Residue replacements in a minibinder against a Ruminococcus DUF2591 protein

The starting design is a 68-residue, three-helix minibinder that rests its first and third helices against the target, a DUF2591 domain-containing protein from Ruminococcus. All structures and binding effects here are predicted by computation, and none is measured at the bench.

Target sequence: MLDTIRKLIDDMSKEYGEDFIWWDSSAFGFSSESIARFVNELKIELGPDDPFAADEIIMAAKCDANDDVLFYSPKLSELRIYHLTWSHCREKEGFPTCVRFESAESAATYIKQNFEEDYL

Starting design: MRRRRQVSPAKVAELARTVRDKLIRHGDEEGLREFRRAEAEYERTGDANAYFRVLRRLNRPASPKYGD

Structure prediction before any mutation:
């Protein structure tokens, strides 16, 4: 799932060029420190009892047009785009907002449609 | 394949606020000068796509200055 979504994001980046807004965190060369900051911020905002934050979370990609980050949960076999608030604290119910995906293909379709609708 | 539409004013305003707040929070004086220059150019030309491109570059995660 993770390798598949990263490949699909890289393919879209090639198709749309410099106007594409998503960056594969493995291919783009994010530092381990930067990746840890995004993951830790999500865990803080969700709190320790949230099933998505309860175990390993992997940052898959980052949007440079807003505060959206794509995360993967190996345990849940699930991808989510979260809109981070950067409050550095547990957020109230309903935040951070997210979109859930059970497959790499559905996440890629959403990203492509959103980009074409709002940024082309 | 060319861009045909302007980015919406709402998306421009949201990203501009995000970028400005991050630059101020981290004391990035060079970034703030670039941001203010881009803002002035946008006010002069009305070219939202050009402004958005600068804002995205300032917000770009490829070399995240702040980890935010």
């Amino acid at each position: 799932m993770l390798d598949t979504i990263r490949k699909l994001i890289d393919d879209m980046s090639k198709e749309y060029g410099e106007d594409f807004i998503w960056w594969d965190s493995s291919a783009f060369g994010f530092s381990s420190e930067s990746i840890a900051r995004f993951v830790n911020e999500l865990k803080i905002e969700l709190g320790p009892d949230d099933p998505f934050a309860a175990d390993e979370i992997i940052m898959a990609a980052k949007c440079d047009a807003n505060d959206d980050v794509l995360f993967y949960s190996p345990k849940l076999s699930e991808l989510r785009i979260y809109h981070l608030t950067w409050s550095h604290c547990r957020e109230k119910e309903g935040f951070p907002t997210c979109v859930r995906f059970e497959s790499a293909e559905s996440a890629a379709t959403y990203i492509k449609q959103n980009f074409e609708e709002d940024y082309l | 394949m060319r861009r045909r539409r302007q980015v919406s004013p709402a998306k421009v305003a949201e990203l501009a606020r995000t970028v400005r707040d991050k630059l101020i929070r981290h004391g990035d004086e060079e970034g703030l000068r670039e941001f203010r220059r881009a803002e002035a150019e946008y006010e002069r030309t009305g070219d939202a796509n050009a402004y958005f491109r600068v804002l995205r570059r300032l917000n770009r995660p490829a070399s995240p200055k702040y980890g935010d």

On binder helix 1, K11 lies against target D118 and Y119, forming a salt bridge with D118, while L15 meets target A65. On helix 3, F52 contacts target A65 and Y119, and R56, N59 and R60 converge on target D64. Binder R60 and P61 both meet target W23, with P61 also reaching F30 and K62. In the binder's terminal loops, R5 hydrogen-bonds to the backbone of target E116, E117 and L120, and D68 rests against target W86. Each design is built from and compared with the reference, meaning the best design so far.

1. R56Q replaces the helix 3 arginine that pairs with target D64, hydrogen-bonds to the backbone of E18 and F20, and lies against I21 and A65. Predicted binding is greatly reduced, and the model cannot place the binder reliably. Glutamine is shorter and neutral, so it probably cannot engage the carboxylate and the backbone together.

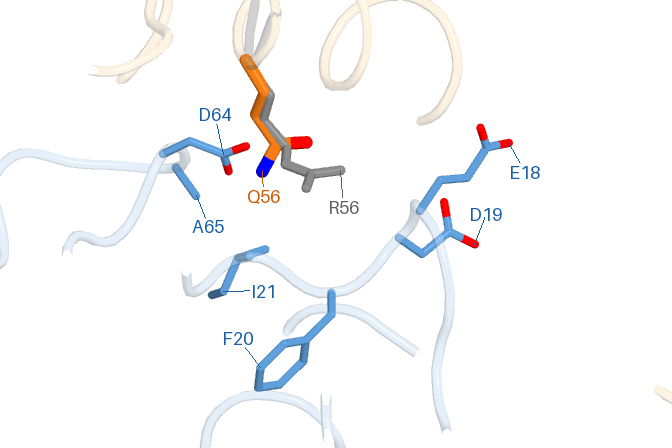
R56Q laid onto the reference pose near target E18, D19, F20, I21, D64 and A65, with the old side chain gray, the new one orange and target residues blue. Throughout, dashed lines are the polar contacts of just the one model drawn; the description keeps to bonds found in a majority of the models.

2. R3E reverses a charge in the binder's N-terminal loop, where the arginine has no lasting target contact. Predicted binding is essentially unchanged, and R3 stays. The glutamate finds no partner either, which suggests that charge matters little here.

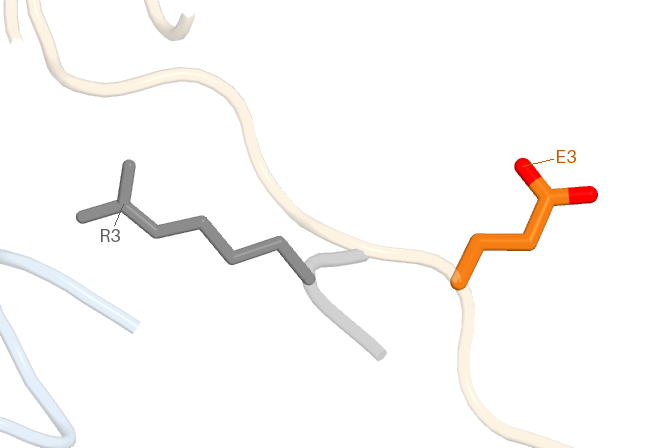
R3E, with the old binder laid onto the new pose and no target residue close enough to draw.

3. F52V, R56K and Y66D all alter helix 3. Binder F52 contacts target A65 and Y119, R56 links target D64 to the E18 and F20 backbone, and Y66 grazes target R37. The design comes out far behind in the prediction, with no dependable binding arrangement. Lysine keeps the charge but lacks arginine's broad hydrogen-bonding group, a plausible cost that cannot be separated from the loss of both aromatic rings.

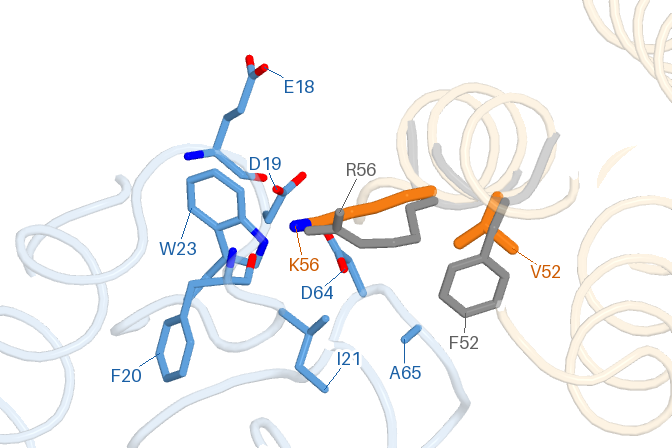
R56K and F52V laid onto the reference pose, with target E18, D19, F20, I21, W23, D64 and A65.

4. Y66K changes only the helix 3 tyrosine that brushes target R37. Predicted affinity is lower. The lysine holds no persistent contact, the binder shifts, and its P61 now meets target F38. A positive charge near target R37 may be unwelcome, although the contacts do not establish a cause.

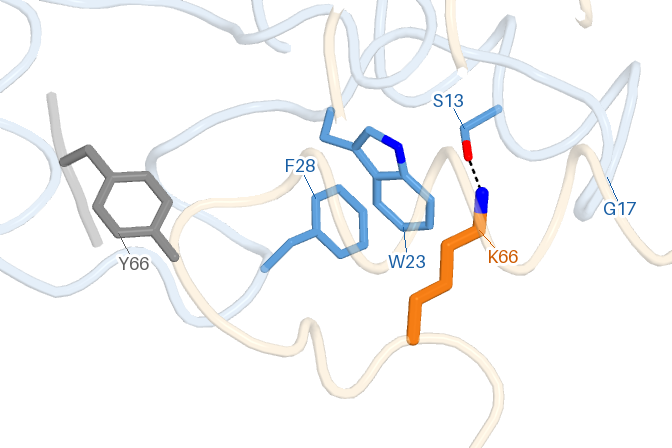
Y66K, with the old binder laid onto the new pose and target S13, G17, W23 and F28 shown.

5. D21R in helix 1, S63D in helix 3 and D68E in the C-terminal loop come together. Of the old residues, only D68 has a regular partner, target W86. The design comes out ahead in the prediction and becomes the reference. Binder R21 forms a salt bridge with target D67 and lies against W86, E68 keeps the W86 contact and adds a backbone hydrogen bond to it, and D63 remains free. Offering a positive side chain to acidic D67 is a likely benefit, but no replacement is tested alone.

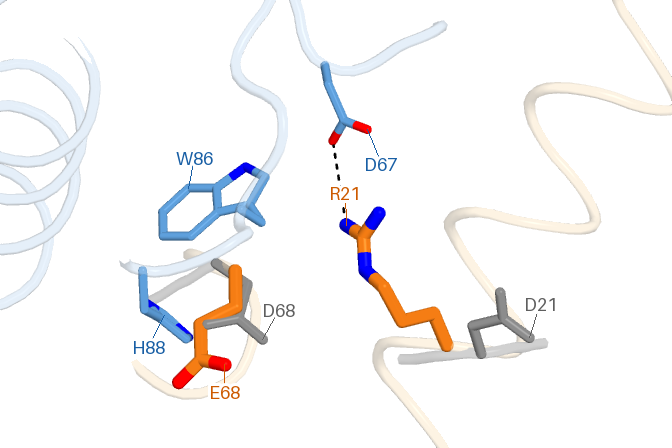
D68E and D21R with target D67, W86 and H88.

6. P64V replaces a proline late in helix 3 whose backbone hydrogen-bonds to target R37. Predicted binding is greatly improved, and this design is the new reference. Binder V64 sits against target F30 and makes backbone hydrogen bonds with S31. Its neighbor D63 now contacts target F38 and K62 and hydrogen-bonds through its backbone to S34. Removing proline frees a backbone NH and relaxes the chain's geometry, which probably lets this segment settle onto the target's aromatic patch.

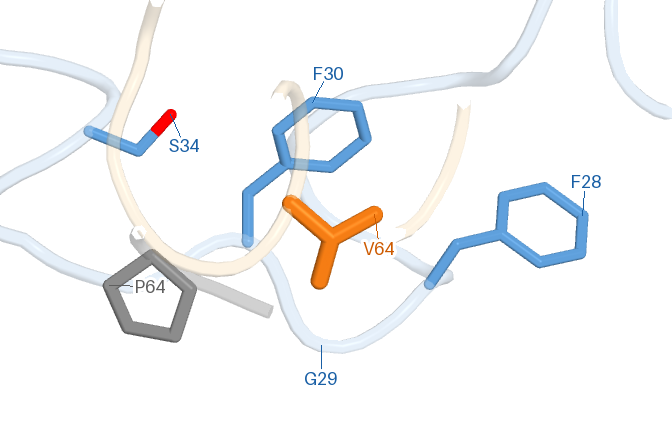
P64V, with the old binder laid onto the new pose, beside target F28, G29, F30 and S34.

7. L15G, R60M and E68D span the interface. On helix 1, L15 touches target A65; on helix 3, R60 lies against target W23 and pairs with D64; in the tail, E68 meets target W86 and hydrogen-bonds to H88. The combination is predicted to diminish binding sharply. G15 hardly reaches A65, M60 contacts target W23, F30 and D64 without a salt bridge, and D68 keeps only W86. Gains elsewhere, including a salt bridge from binder R53 to target D19, apparently fail to compensate. Glycine may also loosen helix 1, though each replacement's share is unknown.

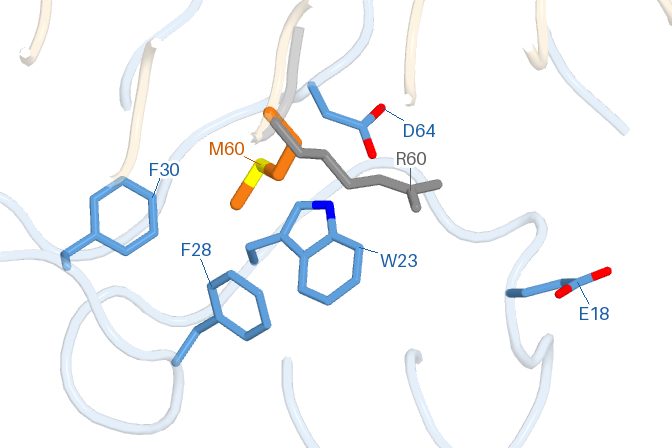
R60M with target E18, W23, F28, F30 and D64.

8. E34V replaces a helix 2 glutamate that does not engage the target. Predicted affinity is about the same, so the reference stands. Valine also stays clear of the target, and binder R5 loses its hydrogen bond to the target E117 backbone at no evident cost.

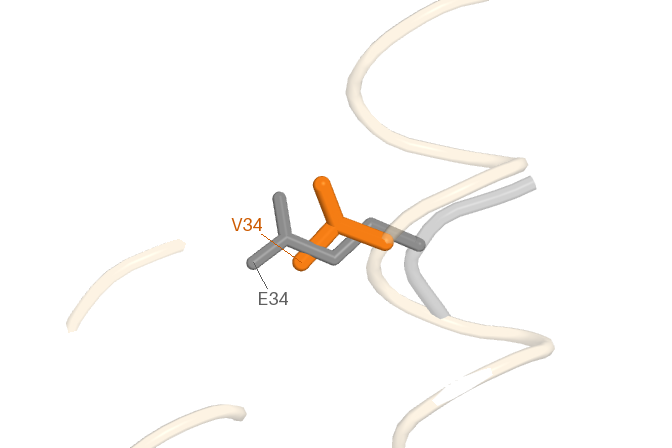
E34V, with no target residue near enough to draw.

9. R56V shortens the helix 3 arginine, which in this reference bonds to the backbone of target E18, D19 and F20, contacts I21 and A65, and pairs with D64. Predicted affinity is much lower. Valine retains only a simple contact with D64. Binder K22 gains a salt bridge with target D67, but binder D63 approaches the like-charged target D64, and V64 loses a hydrogen bond to target S31. The likely problem is that a small nonpolar group reproduces none of arginine's polar network.

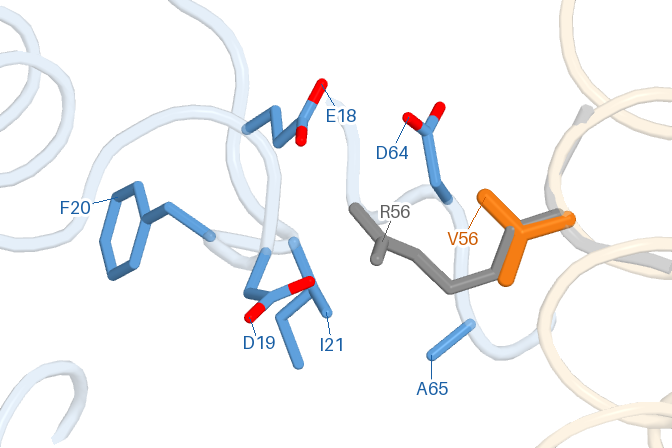
R56V with target E18, D19, F20, I21, D64 and A65.

10. R56N puts a small amide in place of the same arginine, the link between target D64 and the E18 to F20 backbone. This is expected to reduce affinity severely, and no trustworthy pose emerges. Taken with glutamine and valine, the result suggests that the site needs reach, positive charge and hydrogen-bond donors together.

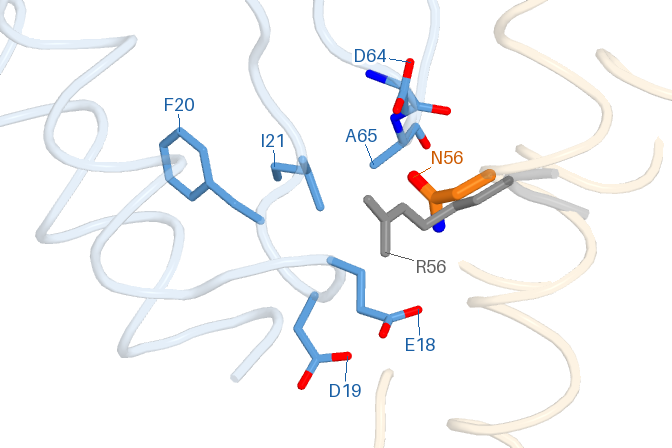
R56N with target E18, D19, F20, I21, D64 and A65.

11. K11P replaces the helix 1 lysine that pairs with target D118 and lies along Y119. The design falls far behind in the prediction, and its placement on the target is uncertain. Proline cannot form the salt bridge and tends to disrupt helices, so either effect could be responsible.

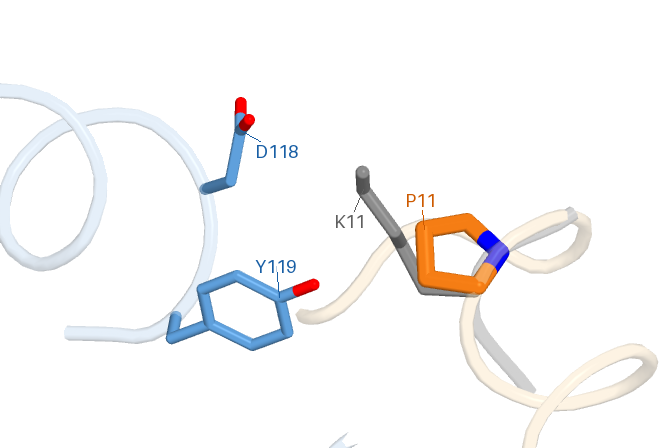
K11P laid onto the reference pose, with target D118 and Y119.

12. V7I in the N-terminal loop joins P61M and V64L in helix 3. Binder V7 only skims target D118, P61 has no stable contact in this reference, and V64 engages target F30 and S31. Predicted binding is improved, and all three replacements pass into the reference. I7 reaches target Y119, M61 has no regular partner, and L64 spreads over target F28, G29 and F30, with its backbone now bonded to S34. Binder K11 gains a hydrogen bond to target Y119, K22 a salt bridge to target D67, and R25 a bond to the target W86 backbone, while some others lapse, including binder E14 to target H83. Fuller hydrophobic coverage at both ends of the interface may explain the joint gain.

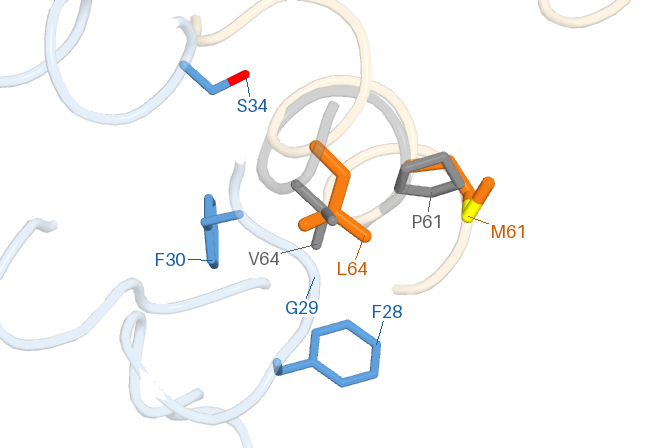
V64L and P61M with target F28, G29, F30 and S34.

13. E14S, F52V and G67Q alter helix 1, helix 3 and the tail, respectively. Binder E14 lightly touches target N66 and H83, F52 rests against target A65 and Y119, and G67 skirts target S34, R37, F38 and W86. Predicted binding is strongly reduced. Q67 contacts F38 and W86 and makes a backbone hydrogen bond to R37, but S14 and V52 are out of contact, and binder K11 loses its bond to target Y119. Valine is probably too small to fill the phenylalanine's place, although here, as in design 3, F52V is not isolated.

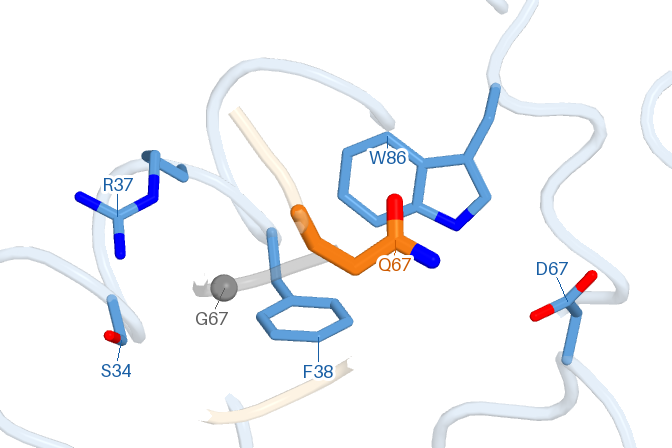
G67Q with target S34, R37, F38, D67 and W86.

14. K22S removes a helix 1 lysine that pairs with target D67 but also sits near the positive target K62. The prediction shows no appreciable change in binding, and K22 is kept. Serine engages neither residue, so the lost attraction and the relieved repulsion may roughly cancel.

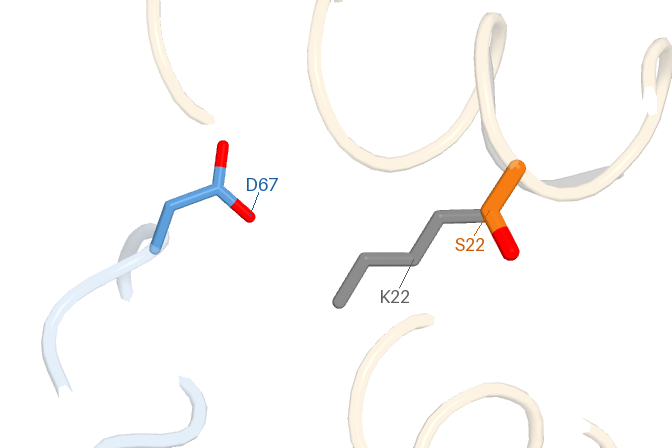
K22S with target D67.

15. R2L, R37A and L64V are combined. In the N-terminal loop, binder R2 pairs with target D19; binder R37 on helix 2 has no target partner; and L64 on helix 3 covers target F28, G29 and F30. This design comes out behind in the prediction. L2 and A37 make no lasting contacts, while V64 keeps F30 and the backbone bond to target S34 but gives up F28 and G29. Both the smaller hydrophobic footprint and the missing salt bridge could contribute.

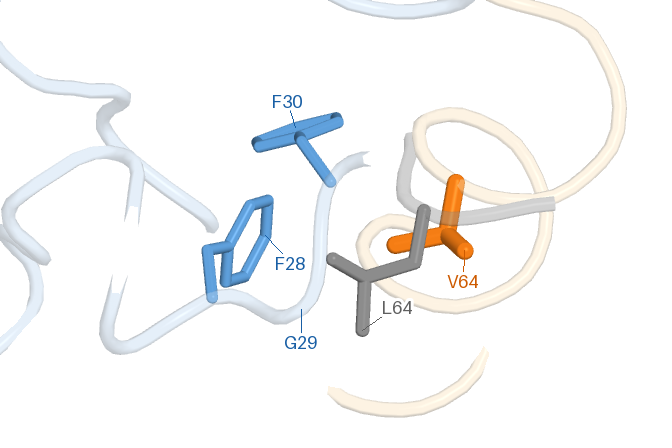
L64V with target F28, G29 and F30.

16. E68Q neutralizes the side chain of the binder's terminal glutamate, which leans on target W86. The replacement is expected to reduce affinity. Glutamine still meets W86, but contacts lapse between binder R25 and the W86 backbone, binder T18 and target D67, and binder K11 and target Y119, where the hydrogen bond goes. The charge may help position the binder, though the local contacts do not show how.

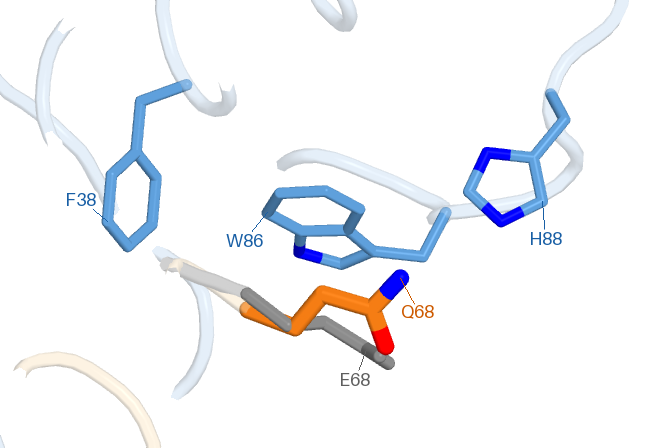
E68Q with target F38, W86 and H88.

17. K11N and L15F on helix 1 accompany Y66W on helix 3. Binder K11 pairs with target D118 and hydrogen-bonds to Y119, L15 touches target A65, and the Y66 backbone bonds to target R37. Predicted affinity is far lower. F15 and W66 preserve their predecessors' contacts, whereas N11 loses its partners and binder I7 leaves target Y119. New bonds to target D19 and S34 do not appear to make up for this. Losing the lysine is the likeliest cause, in line with design 11, but the larger rings may also play a part.

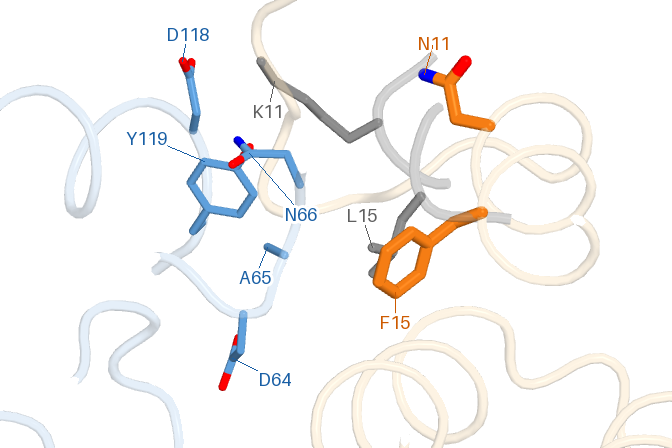
L15F and K11N with target D64, A65, N66, D118 and Y119.

The best design overall is design 12, which carries V7I, D21R, P61M, S63D, P64L and D68E relative to the start. It comes out far ahead of the starting design in the prediction, and its interface is modelled with confidence.

Final design: MRRRRQISPAKVAELARTVRRKLIRHGDEEGLREFRRAEAEYERTGDANAYFRVLRRLNRMADLKYGE

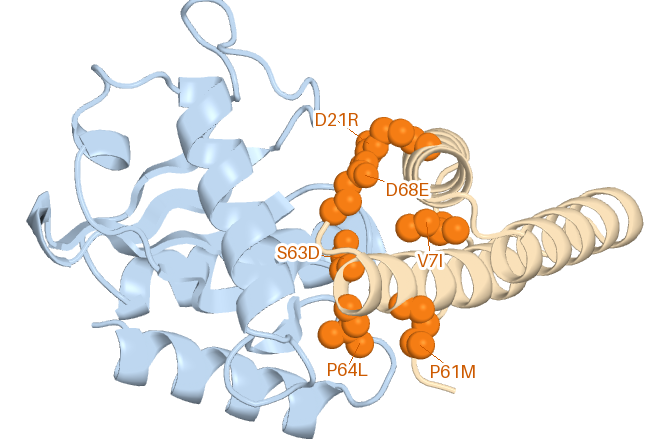
The whole final complex, with the target pale blue, the binder pale orange and side chains that differ from the start as orange spheres.

Against this target, the predictions favor positive side chains directed at its aspartates, supported by hydrophobic contacts. The clearest preference is arginine at binder position 56, joining target D64 to the backbone of E18 and F20. Lysine at 11 suits target D118 and Y119. Evidence from combined replacements also supports arginine at 60 for target D64 and W23, and arginine at 21 for target D67 and W86.

At binder position 64, the predictions strongly prefer valine to proline beside target F30, and leucine, which extends to F28 and G29, may be better still. Phenylalanine at 52, leucine at 15 and isoleucine at 7 cover target A65 and Y119 between them, though none is tested alone. Near the binder's C-terminus, tyrosine is favored over lysine at 66 and glutamate over glutamine at 68, while positions 3, 22 and 34 tolerate the replacements tried. For predicted binding, the things to avoid are shortening or neutralizing R56, putting proline at 11 or 64, and probably stripping the charge from 11 or 60 or shrinking the hydrophobic side chains that face target A65.